# Shaping a nanobody for ribosome-binding factor A, one swap at a time

The target was ribosome-binding factor A, a bacterial protein that helps the small ribosomal subunit mature.

Target sequence: MSSHRVERIRELLKREIGSVIRREFPVEELGLVSVNDVEVSGDLRHATVYVSILGTAEQQKQSVRRLQEQRWRIQDLVARSVVLKYMPVLRFVVDDSIARGTRVIQILEELERGQETPRTELNP

Starting nanobody (VHH) sequence: QLQLVESGGGLVQAGGSLRLSCTASGSADSMGWFRQGPGKEREFVAVIVISNGVTYYVDSVKGRFTISRDNAKNTLYLQMNSLKSEDTAVYYCAADYWDSPDYMYWGKGTRVTVSS

A model of the two together, with the target as the first chain:
Amino acid sequence: MSSHRVERIRELLKREIGSVIRREFPVEELGLVSVNDVEVSGDLRHATVYVSILGTAEQQKQSVRRLQEQRWRIQDLVARSVVLKYMPVLRFVVDDSIARGTRVIQILEELERGQETPRTELNP
Amino acid sequence: QLQLVESGGGLVQAGGSLRLSCTASGSADSMGWFRQGPGKEREFVAVIVISNGVTYYVDSVKGRFTISRDNAKNTLYLQMNSLKSEDTAVYYCAADYWDSPDYMYWGKGTRVTVSS
Repeated sequence: MSSHRVERIRELLKREIGSVIRREFPVEELGLVSVNDVEVSGDLRHATVYVSILGTAEQQKQSVRRLQEQRWRIQDLVARSVVLKYMPVLRFVVDDSIARGTRVIQILEELERGQETPRTELNP
Repeated sequence: QLQLVESGGGLVQAGGSLRLSCTASGSADSMGWFRQGPGKEREFVAVIVISNGVTYYVDSVKGRFTISRDNAKNTLYLQMNSLKSEDTAVYYCAADYWDSPDYMYWGKGTRVTVSS
């Protein structure tokens, strides 16, 4: 499987799953849900959806559980909006990389607060 | 290894009813039904969450099909009423575990034919 095709499938699923969740689950029910990444198995039969929800660790855990309860519904709705030979079976997990991302933002904010010179472009 | 055995398929006239059964060798977190019609991809039909009984149905069967479970017998049912020719398919029982969803487990299928 070429990495180019797998990357396109990942991006398609990430976009469509995010759209379905946003449409079907009001912020009042789940909080603000972000689909951060989708891992697709080598046989394209399974996909792990990494999500974050703005809130406490307990609120995130509860919202992911609610997504899991609705997994088959979400999968059905996504399958209607994509053209894939097989729609992978979805599962939802909390993306712990949010904690790392938050720390990076905090570090950048501390640097900006302590530096009043024009910004330089950061390398990735 | 979770094993699923379907039964109850057959030939039925349009407007008729049929009840499918699926016996599971153990428990799962969700159980439900998919179907594959002639020349079509396998599609979702209905699911029940075992712990709390929450159900969801695809729109085309809502109001006509009822999913239920007998926890004592580890048996899943699909009551199909007001059957249409479009319901003709091989019906597959399915199950999964939320904590270790490496696989969705499938039965062998039971054929339902709806004649006009």

The site combined a helical stretch of the target (R65, Q68, E69, Q70, R71, W72, R73, D76 and R80) with the strand residues H46, V89 and R91. It was an arginine-rich surface, interspersed with acidic, polar and hydrophobic side chains. Numbering runs sequentially along each chain and follows no antibody scheme.

All structures and binding effects here were predicted by computation, and none was measured in an experiment. At each step, a script made one swap in the best design so far.

## 1. D102S

The binder's D102, in the third binding loop (CDR3), became a small, neutral serine. The starting design had no reliable placement on the target, so the aspartate's partners were unknown.

Predicted affinity decreased, and D102 stayed. The variant could not be placed either, though losing a negative charge may be costly near so many arginines.

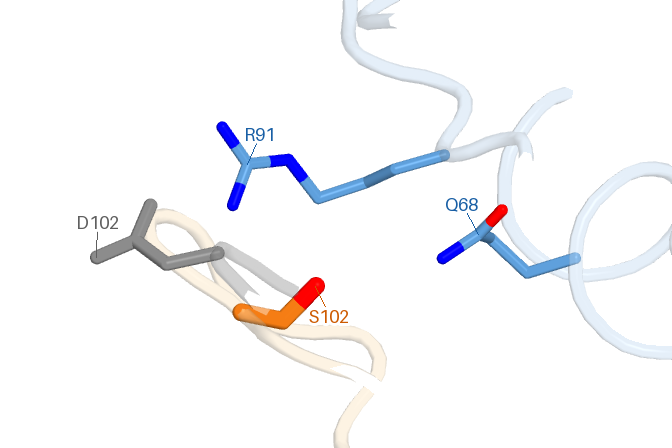
The binder's D102S near target Q68 and R91, with the old side chain in gray, the new one in orange and target residues in blue. Dashes in these pictures mark polar contacts in a single prediction; the description keeps to bonds found in a majority of the models.

## 2. G32F

At the end of the binder's CDR1, G32, whose contacts were also unknown, became a bulky phenylalanine.

The swap was computed to be unfavorable and was dropped. No clear binding mode emerged to explain this, but a ring in place of glycine could crowd neighboring loops.

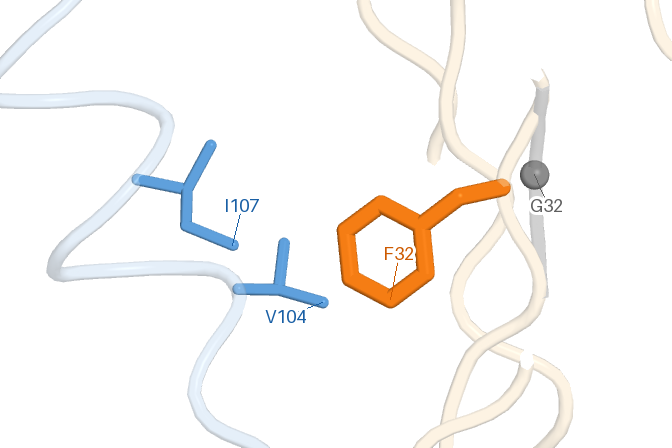
G32F on the binder, with target V104 and I107.

## 3. Y56Q

Just past CDR2, the binder's Y56 had no established partners. Glutamine replaced it, keeping a polar tip but removing the ring.

This variant was predicted to bind more weakly, so tyrosine remained. With the docking still uncertain, lost aromatic surface was only a possible cause.

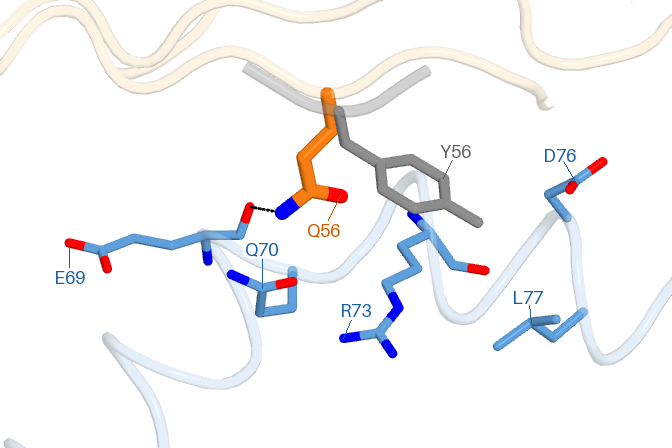
Y56Q beside target E69, Q70, R73, D76 and L77.

## 4. V47I

The binder's V47, at the start of CDR2 and likewise without assigned contacts, grew by one carbon to isoleucine.

The change was expected to reduce affinity and was set aside. There was no dependable structure of the complex to show why.

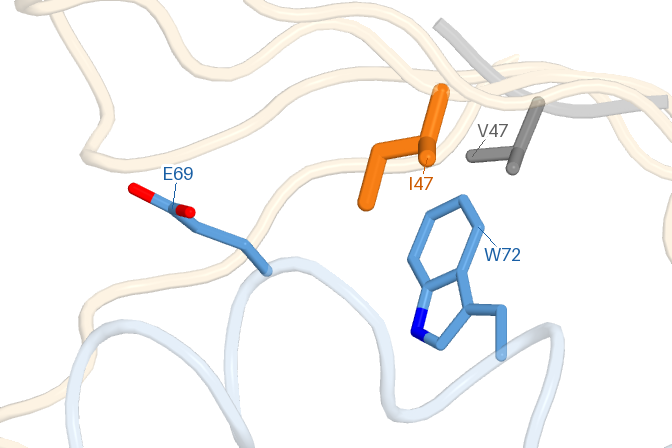
V47I with target E69 and W72.

## 5. V47L

The same valine became leucine, which branches farther from the backbone.

Predicted affinity fell, and V47 was retained. The placement remained unresolved, but two larger side chains faring worse suggested limited room here.

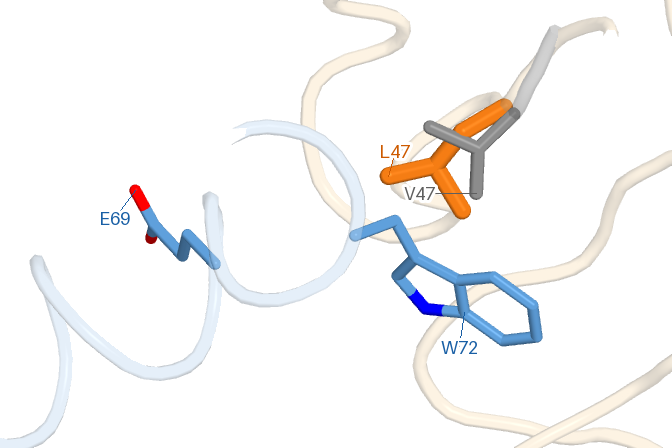
V47L with target E69 and W72.

## 6. D96G

Near the start of CDR3, the binder's D96, with no known partners, gave way to glycine.

The result was computed to be unfavorable, leaving the starting design in place. Contacts could not be assigned, though both lost charge and a floppier loop were plausible costs.

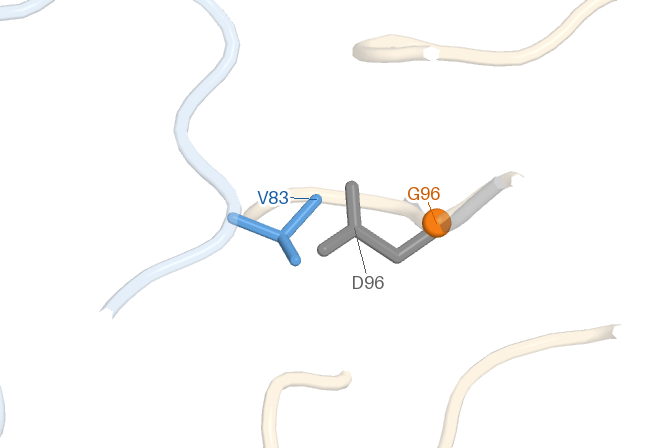
D96G near target V83.

## 7. Y56F

The binder's Y56, its contacts still undefined, became phenylalanine, which lacks only the hydroxyl.

Weaker binding was predicted, and the swap was discarded. This variant had no trustworthy placement either. Taken with Y56Q, it hinted that the ring and the hydroxyl both mattered.

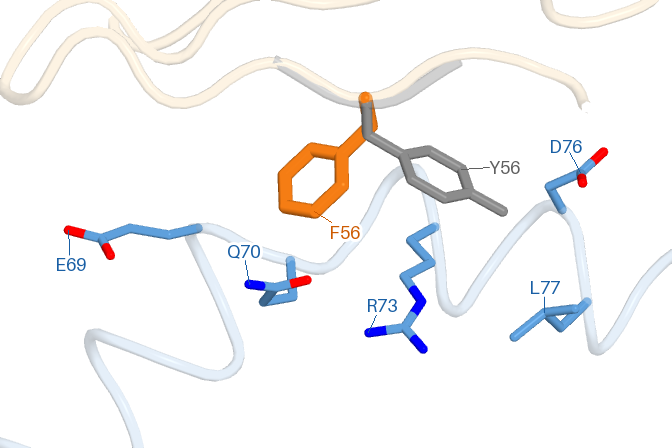
Y56F beside target E69, Q70, R73, D76 and L77.

## 8. W98K

In CDR3, the binder's W98, also without known partners, changed to a flexible, positively charged lysine.

The swap was expected to reduce affinity, so tryptophan stayed. The complex remained ill-defined, but trading a broad ring for a positive charge may suit an arginine-rich site poorly.

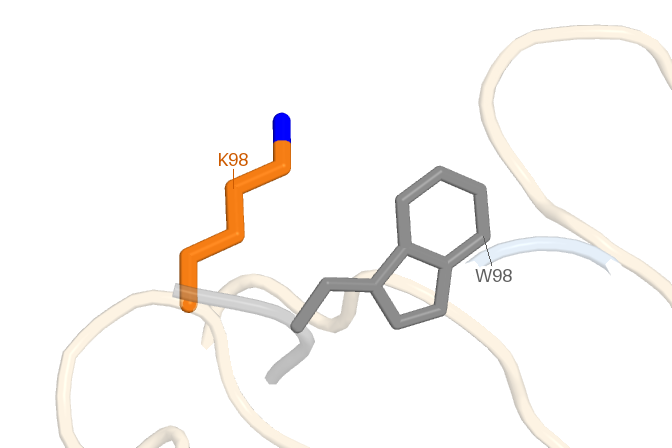
W98K on the binder, with no target residue close enough to draw.

## 9. M104E

Toward the end of CDR3, the binder's M104 became glutamate, similar in length but negatively charged. What the methionine touched was unknown.

Predicted affinity increased, making this the best design so far. The nanobody now had a well-defined position, with E104 resting against target R71 and W72 and forming a salt bridge to R71. That charge pair probably helped anchor the loop.

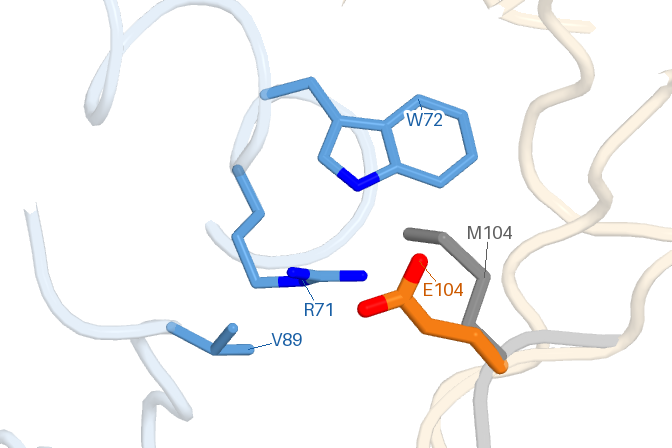
M104E with target R71, W72 and V89.

## 10. S51D

In CDR2, the binder's S51 made a hydrogen bond to target E69. It was replaced by aspartate.

The variant was predicted to bind more tightly, and S51D was carried forward with M104E. The local contacts did not explain the gain: the hydrogen bond disappeared, and D51 sat near the like-charged E69. Longer-range attraction to the site's arginines may have outweighed that repulsion.

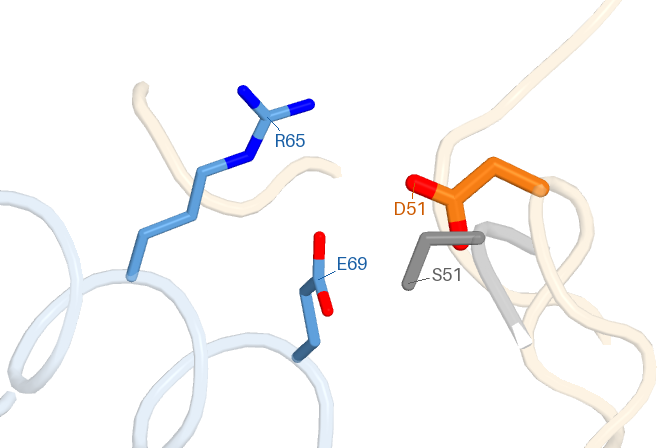
S51D with target R65 and E69.

## 11. W98Y

The binder's W98 now lay against target R65 and Q68. It became tyrosine, a smaller aromatic residue.

Predicted affinity was essentially unchanged, and the best design so far kept W98. Tyrosine covered the same residues and also touched target E69, suggesting that either ring could provide a flat surface for these long side chains.

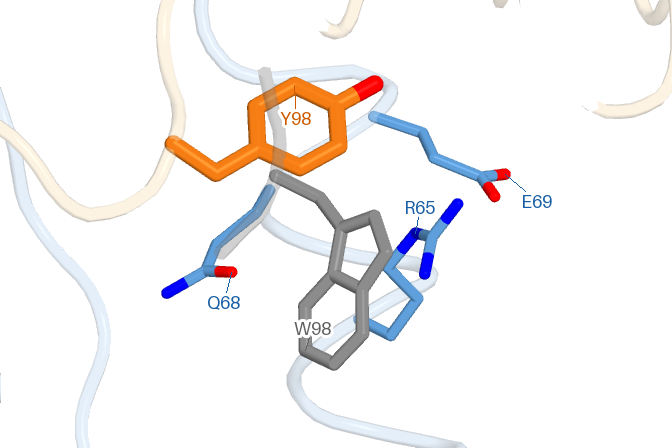
W98Y against target R65, Q68 and E69.

## 12. E104W

The binder's E104 held a salt bridge to target R71 and a hydrogen bond to target W72. A large, uncharged tryptophan took its place.

The modelled interface deteriorated sharply, and E104 stayed. The variant no longer had a reliable position on the target. Since methionine and tryptophan both fared worse than glutamate, this spot appeared to need charge pairing more than hydrophobic bulk.

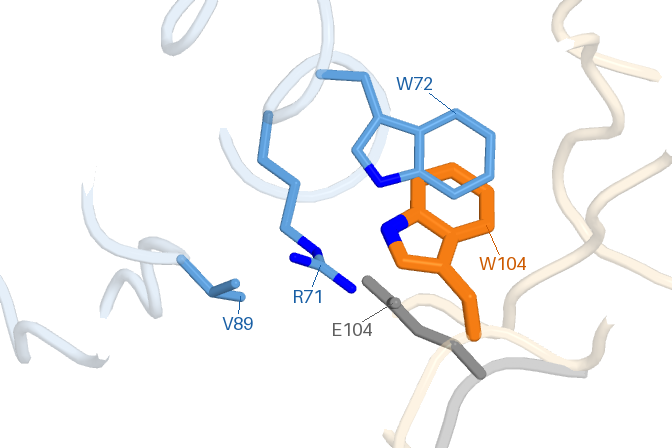
E104W with target R71, W72 and V89.

## 13. D96V

The binder's D96 also formed a salt bridge with target R71, while leaning on target W72. It became valine, similar in size but nonpolar.

Predicted affinity dropped steeply, so the swap was rejected. The defined binding mode was lost too. Glycine and valine differ greatly in flexibility, yet both fared worse here, pointing to the missing carboxylate as the likely cause.

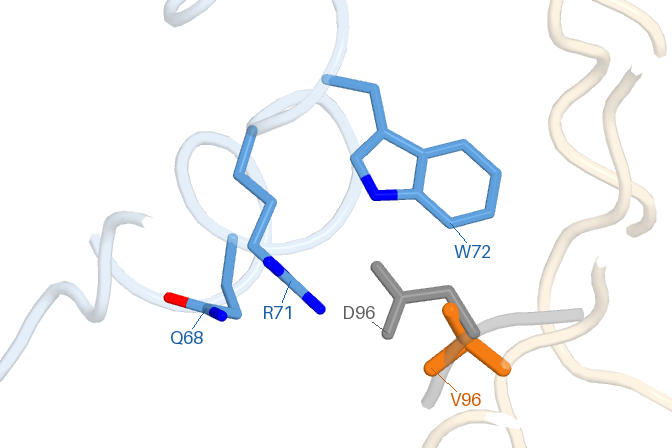
D96V with target Q68, R71 and W72.

## 14. Y56W

The binder's Y56 rested against target R73 and D76 and hydrogen-bonded to D76 and R80. It was enlarged to tryptophan.

The swap was computed to be roughly neutral and was not kept. W56 touched target R73 and L77 and preserved the hydrogen bond to D76, though not the one to R80. Tyrosine and tryptophan each combine a ring with a hydrogen-bond donor. Glutamine and phenylalanine, tried in the starting design, each offer only one of these, which may explain the pattern.

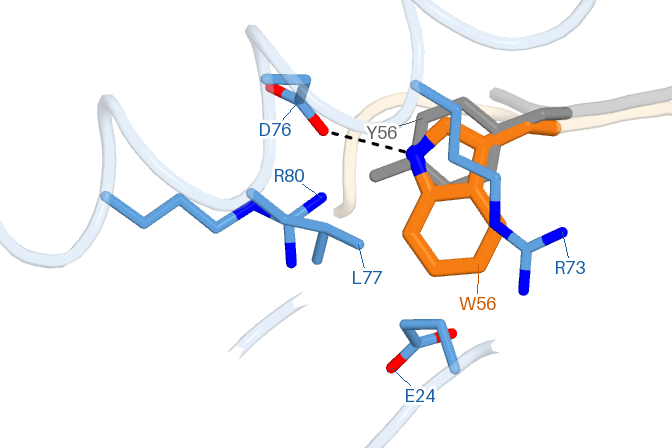
Y56W among target E24, R73, D76, L77 and R80.

## 15. W98R

The binder's W98, still lying against target R65 and Q68, became arginine.

This variant was predicted to bind far more weakly and was dropped. It could not be placed with any certainty. Repulsion from target R65, lost ring packing or both would fit the results here, since lysine was also unfavorable while tyrosine was tolerated.

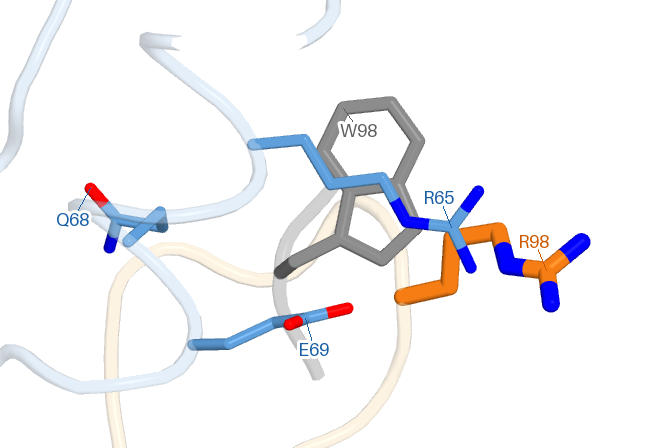
W98R with target R65, Q68 and E69.

## 16. V54N

In CDR2, the binder's V54 only grazed target Q70. It became asparagine, whose amide can donate and accept hydrogen bonds.

The modelled interface improved greatly, and the swap was kept. N54 hydrogen-bonded to target E69, and the binder's nearby N52 gained a hydrogen bond to the same glutamate. These bonds probably secured CDR2 against the helix, outweighing a new like-charge approach between binder E43 and target D76.

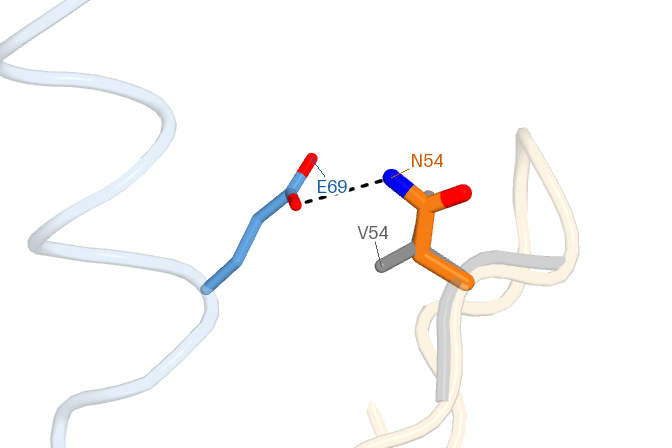
V54N with target E69.

## The resulting design

The best design overall carried M104E, S51D and V54N, and was predicted to bind far more tightly than the start, with a confidently modelled interface.

Final sequence: QLQLVESGGGLVQAGGSLRLSCTASGSADSMGWFRQGPGKEREFVAVIVIDNGNTYYVDSVKGRFTISRDNAKNTLYLQMNSLKSEDTAVYYCAADYWDSPDYEYWGKGTRVTVSS

In this complex, binder D51 formed a salt bridge with target R65, a possible benefit that was not apparent when the swap was made. Binder Y56 had changed partners, lying against target E69 and Q70 and hydrogen-bonding to E69.

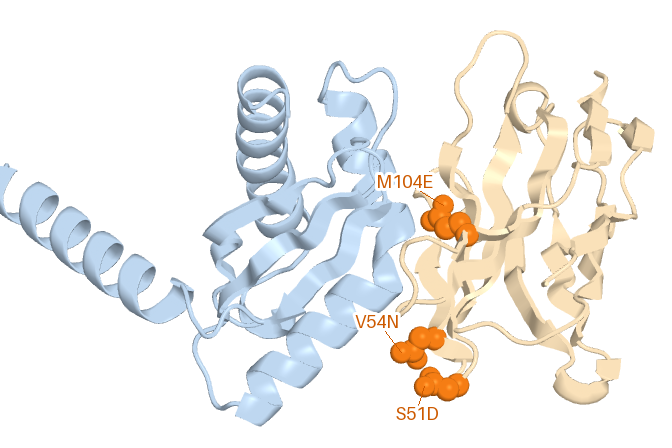
The whole final complex, with the target in pale blue, the binder in pale orange and the side chains that differ from the start as orange spheres.

## What this target wants from a binder

The predictions favored acidic side chains facing the target's arginines. Binder D96 and E104 both paired with target R71, D96 also reached R91, and D51 met R65. Target W72 was surrounded by binder F34, F44, V47, A94 and D96, with a hydrogen bond from E104. At binder position 47, valine was preferred to its larger relatives, though only the starting design tested this.

Near target E69, the predictions favored asparagine at binder position 54, apparently as a hydrogen-bond donor alongside N52. They also favored an aromatic ring at 98 and a ring bearing a donor at 56.

The changes to avoid, judging by the largest predicted losses, were hydrophobic replacements for binder D96 or E104 and a positive charge at 98. Removing the acid at 102 and adding bulk at 32 were also computed to be unfavorable in the starting design.